Scientist: The target is the chemotaxis phosphatase CheX from Georgenia: MTATMADHVVTIAQDMFTAMIDGEPGLLTDRADDVVVLTEPVRAWVEIEGELPVRTVVATGRDTADRIARALLDMGPGEPVAVQDLRDALGEIANVIGGNLKGLMTGSNALSLPVVSLDDTQPAGDLVWERSLRWHEAPLVISVWEPDTTTDAKEDTQ

The starting minibinder is: MSPDQIEILKLRRDLFRMFHKKDIDREEVERLFERIEELARRDPGVEEIANQTAYFAARRIGIR

The predicted pose of the binder on its target:
Amino acid sequence: MTATMADHVVTIAQDMFTAMIDGEPGLLTDRADDVVVLTEPVRAWVEIEGELPVRTVVATGRDTADRIARALLDMGPGEPVAVQDLRDALGEIANVIGGNLKGLMTGSNALSLPVVSLDDTQPAGDLVWERSLRWHEAPLVISVWEPDTTTDAKEDTQ
Amino acid sequence: MSPDQIEILKLRRDLFRMFHKKDIDREEVERLFERIEELARRDPGVEEIANQTAYFAARRIGIR
């Protein structure tokens, strides 16, 4: 994946948050020069299968994930977020971002179901790029990976 | 994103909120699909997004 695709993914995420979560632009900002520390990290991802397979990963802290879920699901501030609702919300975010990225790619591609990890696990693969963002000043990281079962990502360039 | 692309995202959000409630209103789902199809017929720029949204919703209803 190129840097151009990375910029598109960030734009997709910003538009998604505007349309589905915030109701206004400017609350998800690109802060690539910040050092990012996620407290109680959670991750959601999807994979785009095809000639150029990629995995799109969204990662943030647990408190931030709860706040995002409340906004997406039209819940009240501070309302407790059940674990399944958190999984559903994070998965939907990854699905929307990945699905829109798929729409920018050439060729016939398939989008996987979203996977959510609440225990700081991450799937195997090679990082292509990542971007550190801020949502209401809380860190949120979007990254793109080459899954280790992809094309010749199996190629032996170590 | 175009206004039509933004509308598709909002339709997707409405479907997601409906599925979260686990109180699926089939008439409302059908209305949302009809709107999605109308946008896709009228605006080639949103056809893929509209198809992805319909595919997602059908899987949630038919699978779950």
């Amino acid at each position: 994946m190129t840097a151009t695709m990375a910029d598109h993914v960030v734009t997709i995420a910003q538009d998604m948050f505007t349309a589905m979560i915030d109701g206004e632009p400017g609350l998800l900002t690109d802060r690539a020069d910040d050092v990012v520390v996620l407290t109680e990290p959670v991750r959601a991802w999807v994979e785009i299968e095809g000639e150029l397979p990629v995995r799109t990963v969204v990662a943030t802290g647990r408190d931030t994930a709860d706040r995002i879920a409340r906004a997406l699901l039209d819940m009240g501030p501070g309302e407790p977020v059940a674990v399944q609702d958190l999984r559903d919300a994070l998965g939907e975010i990854a699905n929307v971002i990945g699905g829109n990225l798929k729409g920018l790619m050439t060729g016939s591609n398939a989008l996987s179901l979203p996977v959510v990890s609440l225990d700081d696990t991450q799937p195997a693969g090679d990082l292509v790029w990542e971007r550190s963002l801020r949502w209401h000043e809380a860190p949120l990281v979007i990254s793109v990976w080459e899954p280790d079962t992809t094309t010749d990502a199996k190629e032996d360039t170590q | 994103m175009s206004p039509d692309q933004i509308e598709i995202l909002k339709l997707r959000r409405d479907l997601f909120r409906m599925f979260h409630k686990k109180d699926i209103d089939r008439e409302e789902v059908e209305r949302l699909f009809e709107r999605i199809e109308e946008l896709a017929r009228r605006d080639p720029g949103v056809e893929e997004i509209a198809n992805q949204t319909a595919y997602f919703a059908a899987r949630r209803i038919g699978i779950r």

Colleague: Every structure and effect on binding here comes from computation, with nothing measured by experiment.

Scientist: Take p.Leu9Tyr + p.Phe56Tyr. In the binder's first helix, Leu9 rests against target Met16, Ala19, Met20 and Val96; in its third, Phe56 grazes target Glu92 and Asn95. Would dropping this pair mean missing a better binder?

Colleague: Yes, predicted binding improves greatly, making this the incumbent, the design we build on. Tyr9 keeps the hydrophobic contacts, reaches target Asp15 and hydrogen-bonds to target Asn100, while Tyr56 still only grazes. A ring with a polar tip plausibly suits this greasy, polar-edged patch, though neither swap is isolated.

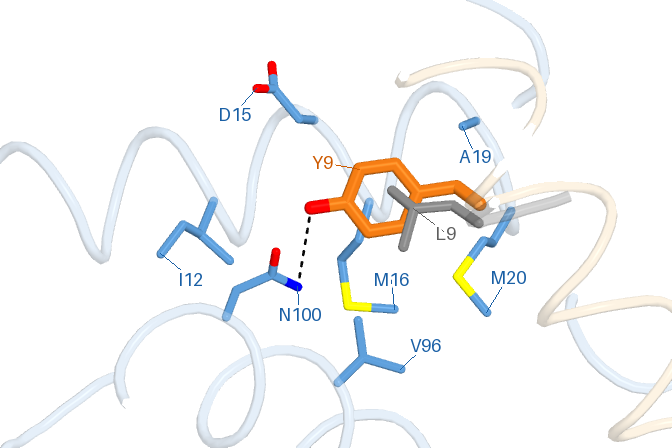
The p.Leu9Tyr swap near target Met16, Met20 and Asn100, with the old side chain gray, the new one orange and target residues blue. Only one of the repeated predictions is pictured each time, with dashes for its possible hydrogen bonds; the description keeps to bonds found in a majority of the models.

Scientist: Binder Glu48, in the third helix, forms a salt bridge with target Lys102 and touches Gly103. How would you characterise p.Glu48Asn?

Colleague: Favourable: modelled binding improves, and this becomes the incumbent. Asn48 retains Gly103 and hydrogen-bonds to the backbone of target Asn100, while binder Gln52 now bonds to Lys102. A short amide able to donate a hydrogen bond may fit better than the acid.

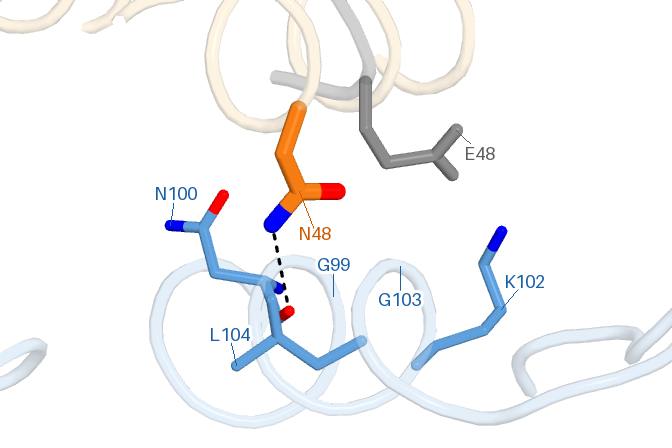
The p.Glu48Asn swap beside target Asn100, Lys102 and Gly103.

Scientist: Binder Arg12 lies across target Met20 and Val96 and pairs with Glu92; binder Arg59 bonds to the backbone of target Leu111. Does p.Arg12Leu + p.Arg59Met enhance affinity, reduce it or leave it alone?

Colleague: It sharply reduces predicted affinity. Leu12 only skims Met20 and Glu92, and Met59 finds no lasting partner. Neither can reproduce arginine's polar bonds, which probably matters, but their shares are unknown.

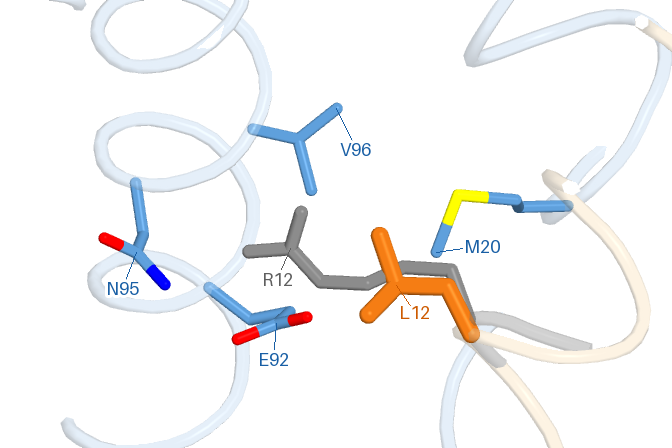
The p.Arg12Leu swap near target Met20, Glu92 and Val96.

Scientist: Binder His20, in the first helix, touches target Leu73 and hydrogen-bonds to Asp85 and Asp88. If I discard p.His20Gln, do I lose an improvement?

Colleague: No, binding is predicted to decline. Gln20 retains Leu73 and Asp88 but loses Asp85. Histidine's ring seems better shaped to bridge those aspartates.

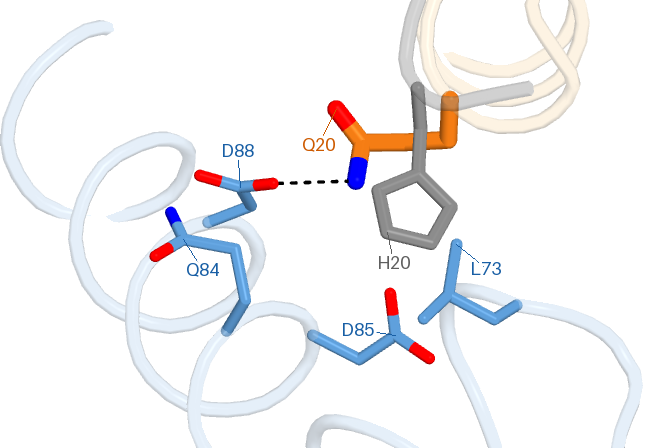
The p.His20Gln swap among target Leu73, Asp85 and Asp88.

Scientist: Binder Phe16 nestles against target Leu72, Leu73, Asp88 and Glu92. Binder Arg17 bonds to the target backbone at Ala71 and Leu72 and touches Asp74. What is the effect of p.Phe16Lys + p.Arg17Leu?

Colleague: Strongly unfavourable in the prediction, which no longer places the binder reliably. There are no trustworthy contacts to read, but putting a charge against leucines while removing a hydrogen-bond donor could explain it.

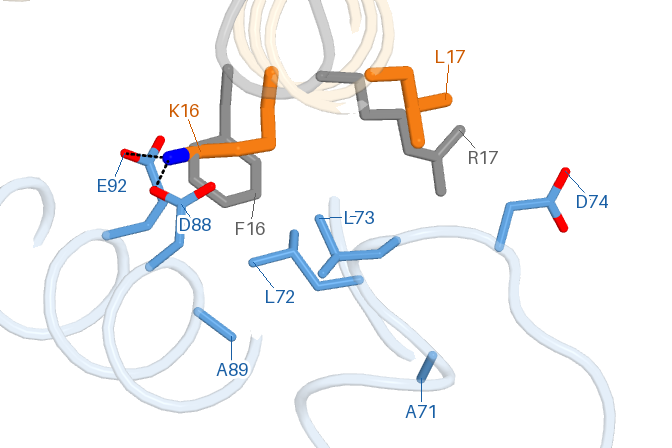
The p.Phe16Lys + p.Arg17Leu swaps near target Ala71, Leu72, Leu73 and Glu92.

Scientist: Binder Gln52 touches target Gly99 and bonds to Lys102. Which category does p.Gln52Glu fall into?

Colleague: Affinity-neutral, as computed, so the incumbent stays. Glu52 lies against target Gly99 and Asn100 without the Lys102 bond. That bond looks dispensable, or the new contact makes up for it.

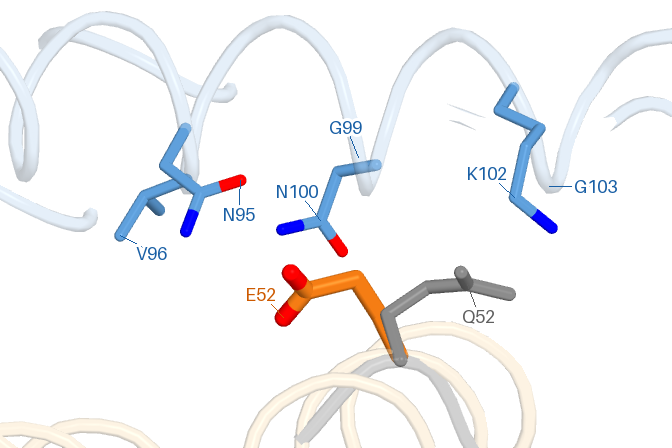
The p.Gln52Glu swap beside target Gly99, Asn100 and Lys102.

Scientist: Binder Tyr9 covers target Asp15, Met16, Ala19 and Met20. Binder Arg13 touches target Met20 and Leu72, bonding to the Met20 backbone, and binder Tyr56 now leans on target Glu92. Is p.Tyr9Val + p.Arg13Ile + p.Tyr56Ile worth keeping?

Colleague: No, predicted binding falls steeply. The binder shifts, with Val9 against target Met20, Glu92 and Val96. Ile13 keeps its nonpolar contacts without the hydrogen bond, and Ile56 loses touch. These smaller, branched side chains may lack the reach to hold the original position.

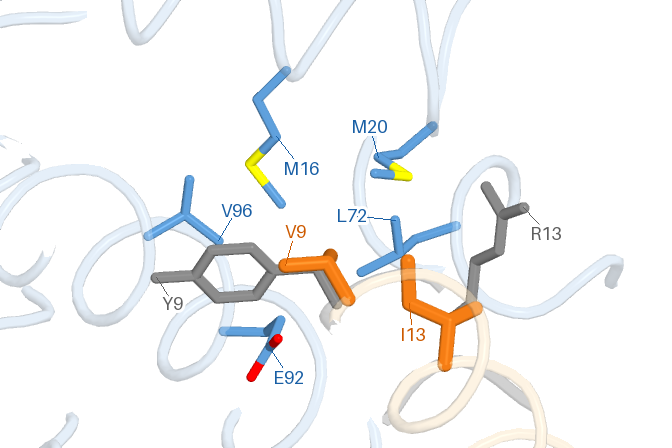
The p.Tyr9Val + p.Arg13Ile swaps near target Met16, Met20 and Leu72, with the old binder laid onto the new pose.

Scientist: Binder Lys10 brushes target Ala19, while binder Ile24, in a loop, and Thr53, in the third helix, have no persistent target contacts. Characterise p.Lys10Glu + p.Ile24Val + p.Thr53Val.

Colleague: Very unfavourable for modelled binding. Glu10 still brushes Ala19 and neither valine engages, so their own contacts don't explain it. Binder Arg13 and His20 lose their bonds to target Met20 and Asp85, respectively, suggesting an indirect disturbance.

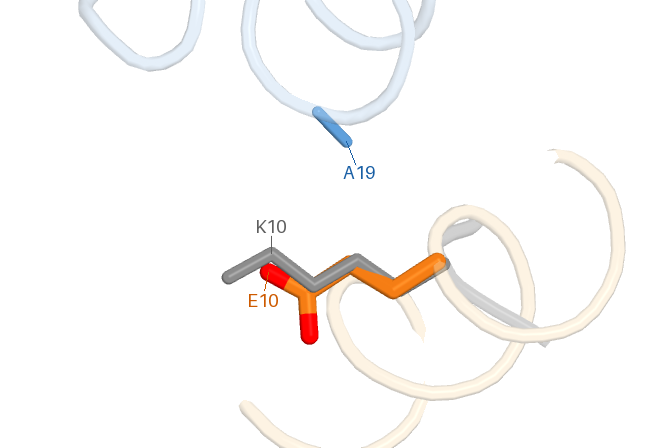
The p.Lys10Glu swap near target Ala19.

Scientist: Binder Ile6, early in the first helix, only just reaches target Ala19. How do you classify p.Ile6Arg?

Colleague: Neutral for predicted affinity, and it isn't adopted. Arg6 merely skims target Thr18 and Ala19, so this position seems too peripheral to matter much.

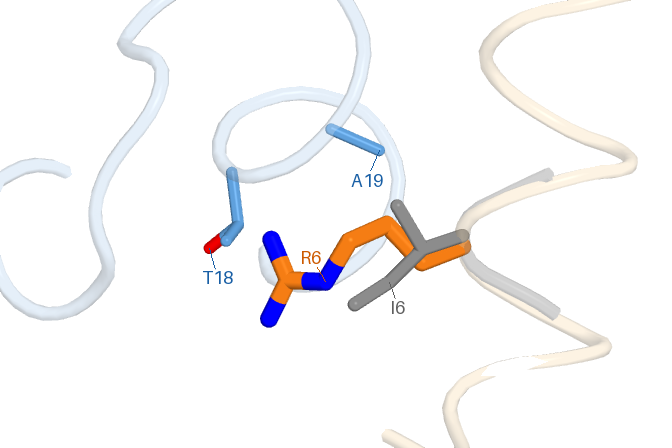
The p.Ile6Arg swap near target Thr18 and Ala19.

Scientist: Binder Tyr9 spans the target's Met16 patch, Gln52 bonds to target Lys102, and Arg59 to the target's Leu111 backbone. Would skipping p.Tyr9Pro + p.Gln52Asn + p.Arg59Asn cost me a better binder?

Colleague: No, expect much weaker binding. Pro9 retains only target Ala19 and Met20, Asn52 trades the Lys102 bond for contact with target Asn100, and Asn59 disengages. Lost reach is a likely cause, and proline may also strain the helix.

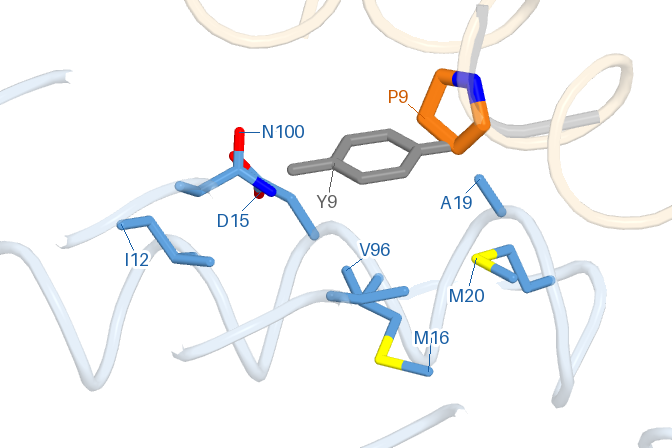
The p.Tyr9Pro swap near target Asp15, Met16, Ala19 and Met20.

Scientist: Binder Asn48 touches target Gly103 and bonds to the Asn100 backbone, while binder Arg59 holds the target's Leu111 backbone. What does p.Asn48Gln + p.Arg59Gly do?

Colleague: Predicted binding suffers. Gln48 keeps Gly103 without the hydrogen bond, and Gly59 makes no stable contact. Glutamine may be too long to align its amide, though losing the arginine could equally be responsible.

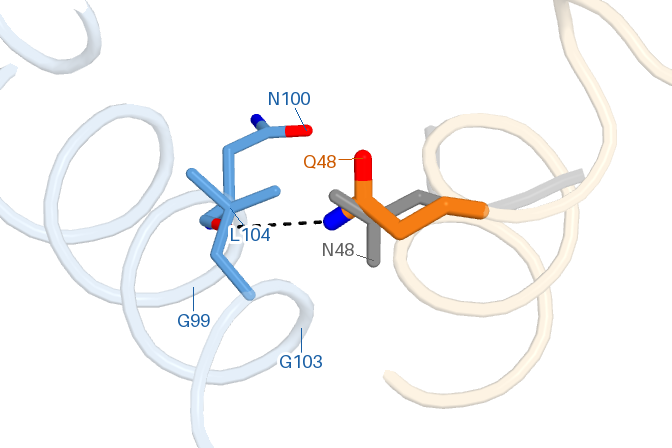
The p.Asn48Gln swap beside target Asn100 and Gly103.

Scientist: Binder Arg13 bonds to the target's Met20 backbone and touches Leu72; binder Tyr55 rests on target Lys102. Categorise p.Arg13Phe + p.Tyr55Lys.

Colleague: Heavily affinity-reducing in the model, with no dependable bound arrangement. Phenylalanine's side chain cannot make that hydrogen bond, and Lys55 might repel Lys102, but both explanations are conjecture.

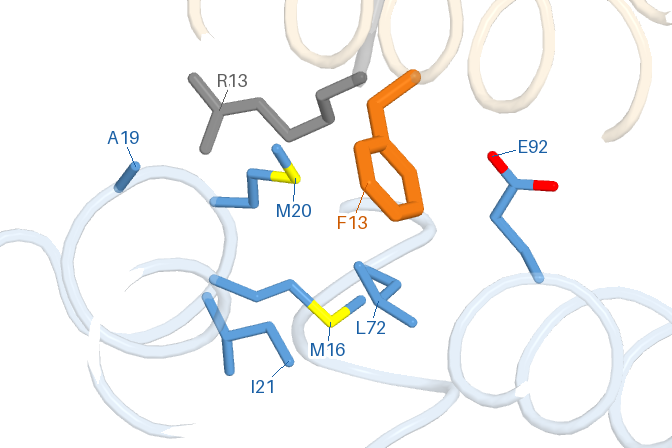
The p.Arg13Phe swap near target Met20 and Leu72.

Scientist: Binder Ile8, in the first helix, and Arg64, at the tail, have no regular target partners; binder Gln52 contacts target Gly99 and Lys102. Can I drop p.Ile8Leu + p.Gln52Glu + p.Arg64Ile without missing anything?

Colleague: Keep it: it is predicted to bind better and becomes the incumbent. Glu52 again lies against target Gly99 and Asn100, while Leu8 and Ile64 stay clear. Since p.Gln52Glu alone was neutral, the other swaps presumably contribute, separately or in combination, but the contacts don't show how.

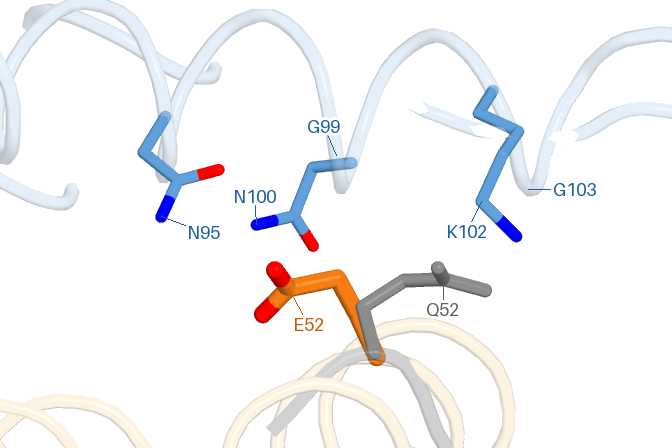
The p.Gln52Glu swap near target Gly99, Asn100 and Lys102.

Scientist: Binder Met1 touches target Asp15 and Thr18, Arg17 bonds to the target's Ala71 and Leu72 backbone, and His20 bridges target Asp85 and Asp88. How does p.Met1Phe + p.Arg17Val + p.His20Asn affect binding?

Colleague: Very unfavourably, by prediction. Val17 touches target Leu73 and Asp74 without the backbone bonds, and Asn20 loses Asp85, as glutamine did. Phe1 reaches target Met16 and Asn100, while binder Tyr9 loses much of its patch, perhaps through crowding. Any of these could contribute.

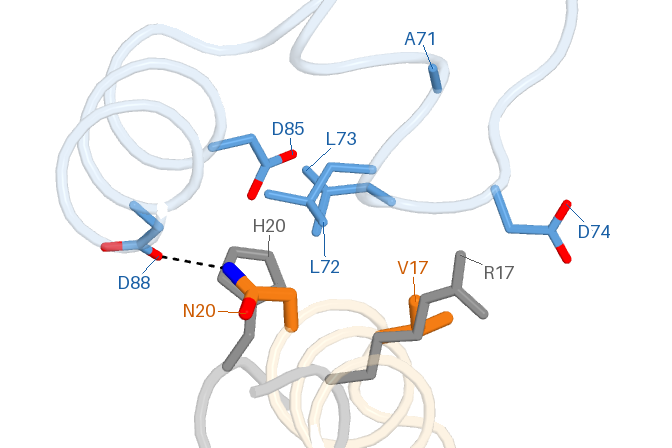
The p.Arg17Val + p.His20Asn swaps near target Ala71, Leu72, Asp85 and Asp88.

Scientist: With binder Met1 against target Asp15 and Thr18, and binder Arg13 against target Met20 and Leu72, where would you class p.Met1Ile + p.Arg13Lys?

Colleague: As reducing predicted affinity. Ile1 keeps only Asp15. Lys13 retains the Met20 backbone bond, adds one to target Ala71 and forms a salt bridge with target Asp74, but binder Arg17 loses its backbone bonds. Lysine may gain at its neighbour's expense, although the swaps aren't separated.

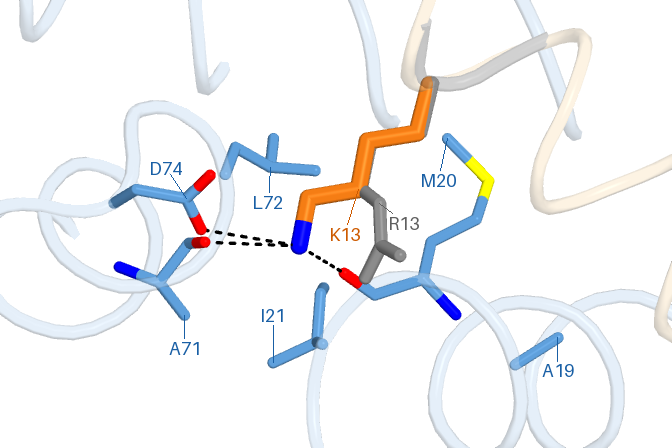
The p.Arg13Lys swap among target Met20, Ala71, Leu72 and Asp74.

Scientist: Binder Arg41, in the second helix, has no sustained contact with the target. Would omitting p.Arg41Glu forfeit a better binder?

Colleague: No, computed binding is about the same, so the incumbent stands. Glu41 also sits away from the target, probably why reversing the charge matters little.

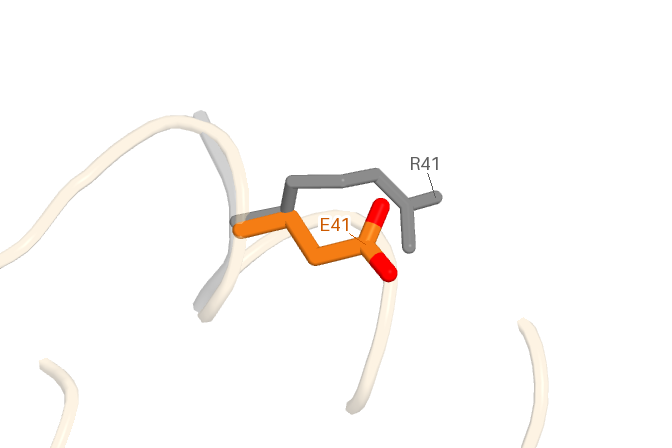
The p.Arg41Glu swap, with no target residue close enough to be drawn.

Scientist: Binder Asn48 bonds to the target's Asn100 backbone, and binder Tyr56 leans on target Glu92. Characterise p.Asn48Leu + p.Tyr56Asn.

Colleague: Unfavourable: modelled binding weakens. Leu48 touches target Asn100, Gly103 and Leu104 without the hydrogen bond, and Asn56 only grazes target Glu92 and Asn95. The added nonpolar contact apparently cannot offset losing the bond, the ring or both.

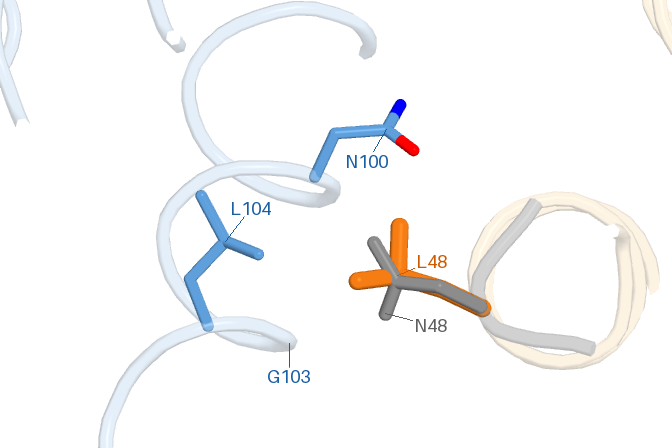
The p.Asn48Leu swap beside target Asn100, Gly103 and Leu104.

Scientist: Which design comes out best?

Colleague: The incumbent from step 13, carrying p.Ile8Leu + p.Leu9Tyr + p.Glu48Asn + p.Gln52Glu + p.Phe56Tyr + p.Arg64Ile. Its interface is confidently modelled, and it is predicted to bind far better than the start: MSPDQIELYKLRRDLFRMFHKKDIDREEVERLFERIEELARRDPGVENIANETAYYAARRIGII

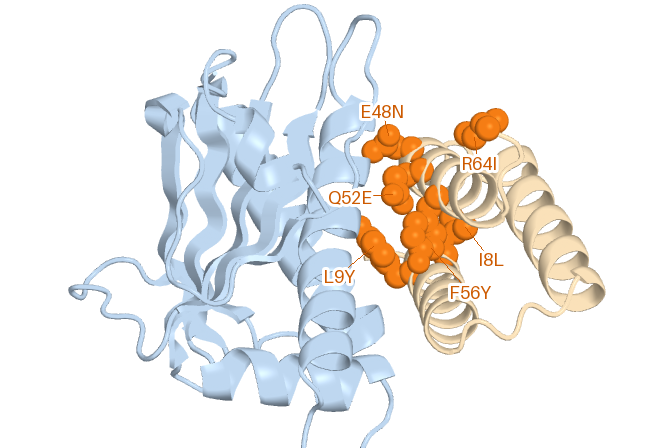
The whole final complex, with the target pale blue, the binder pale orange and side chains that differ from the start as orange spheres.

Scientist: So what does this target want from a binder?

Colleague: The predictions favour a first helix combining aromatic rings with long polar side chains. Binder Tyr9 covers the target's Met16, Ala19, Met20 and Val96 patch, and binder Phe16 covers target Leu72 and Leu73. Binder Arg12 pairs with target Glu92, Arg13 and Arg17 bond to the target's backbone, and His20 bridges target Asp85 and Asp88.

On the third helix, they favour a short amide at 48 for the target's Asn100 backbone, tyrosines at 55 and 56 against target Lys102 and Glu92, and arginine at 59 for the target's Leu111 backbone. Position 52 accepts glutamine or glutamate, and positions 6 and 41 tolerated the charge changes tried.

They argue against shrinking the aromatics, replacing interface arginines with hydrophobic residues, or exchanging His20 for an amide. Much of that rests on combined swaps, so the individual preferences at 20 and 48 are the best supported. Even positions off the interface deserve care, since changes there accompanied both a predicted gain and a large predicted loss.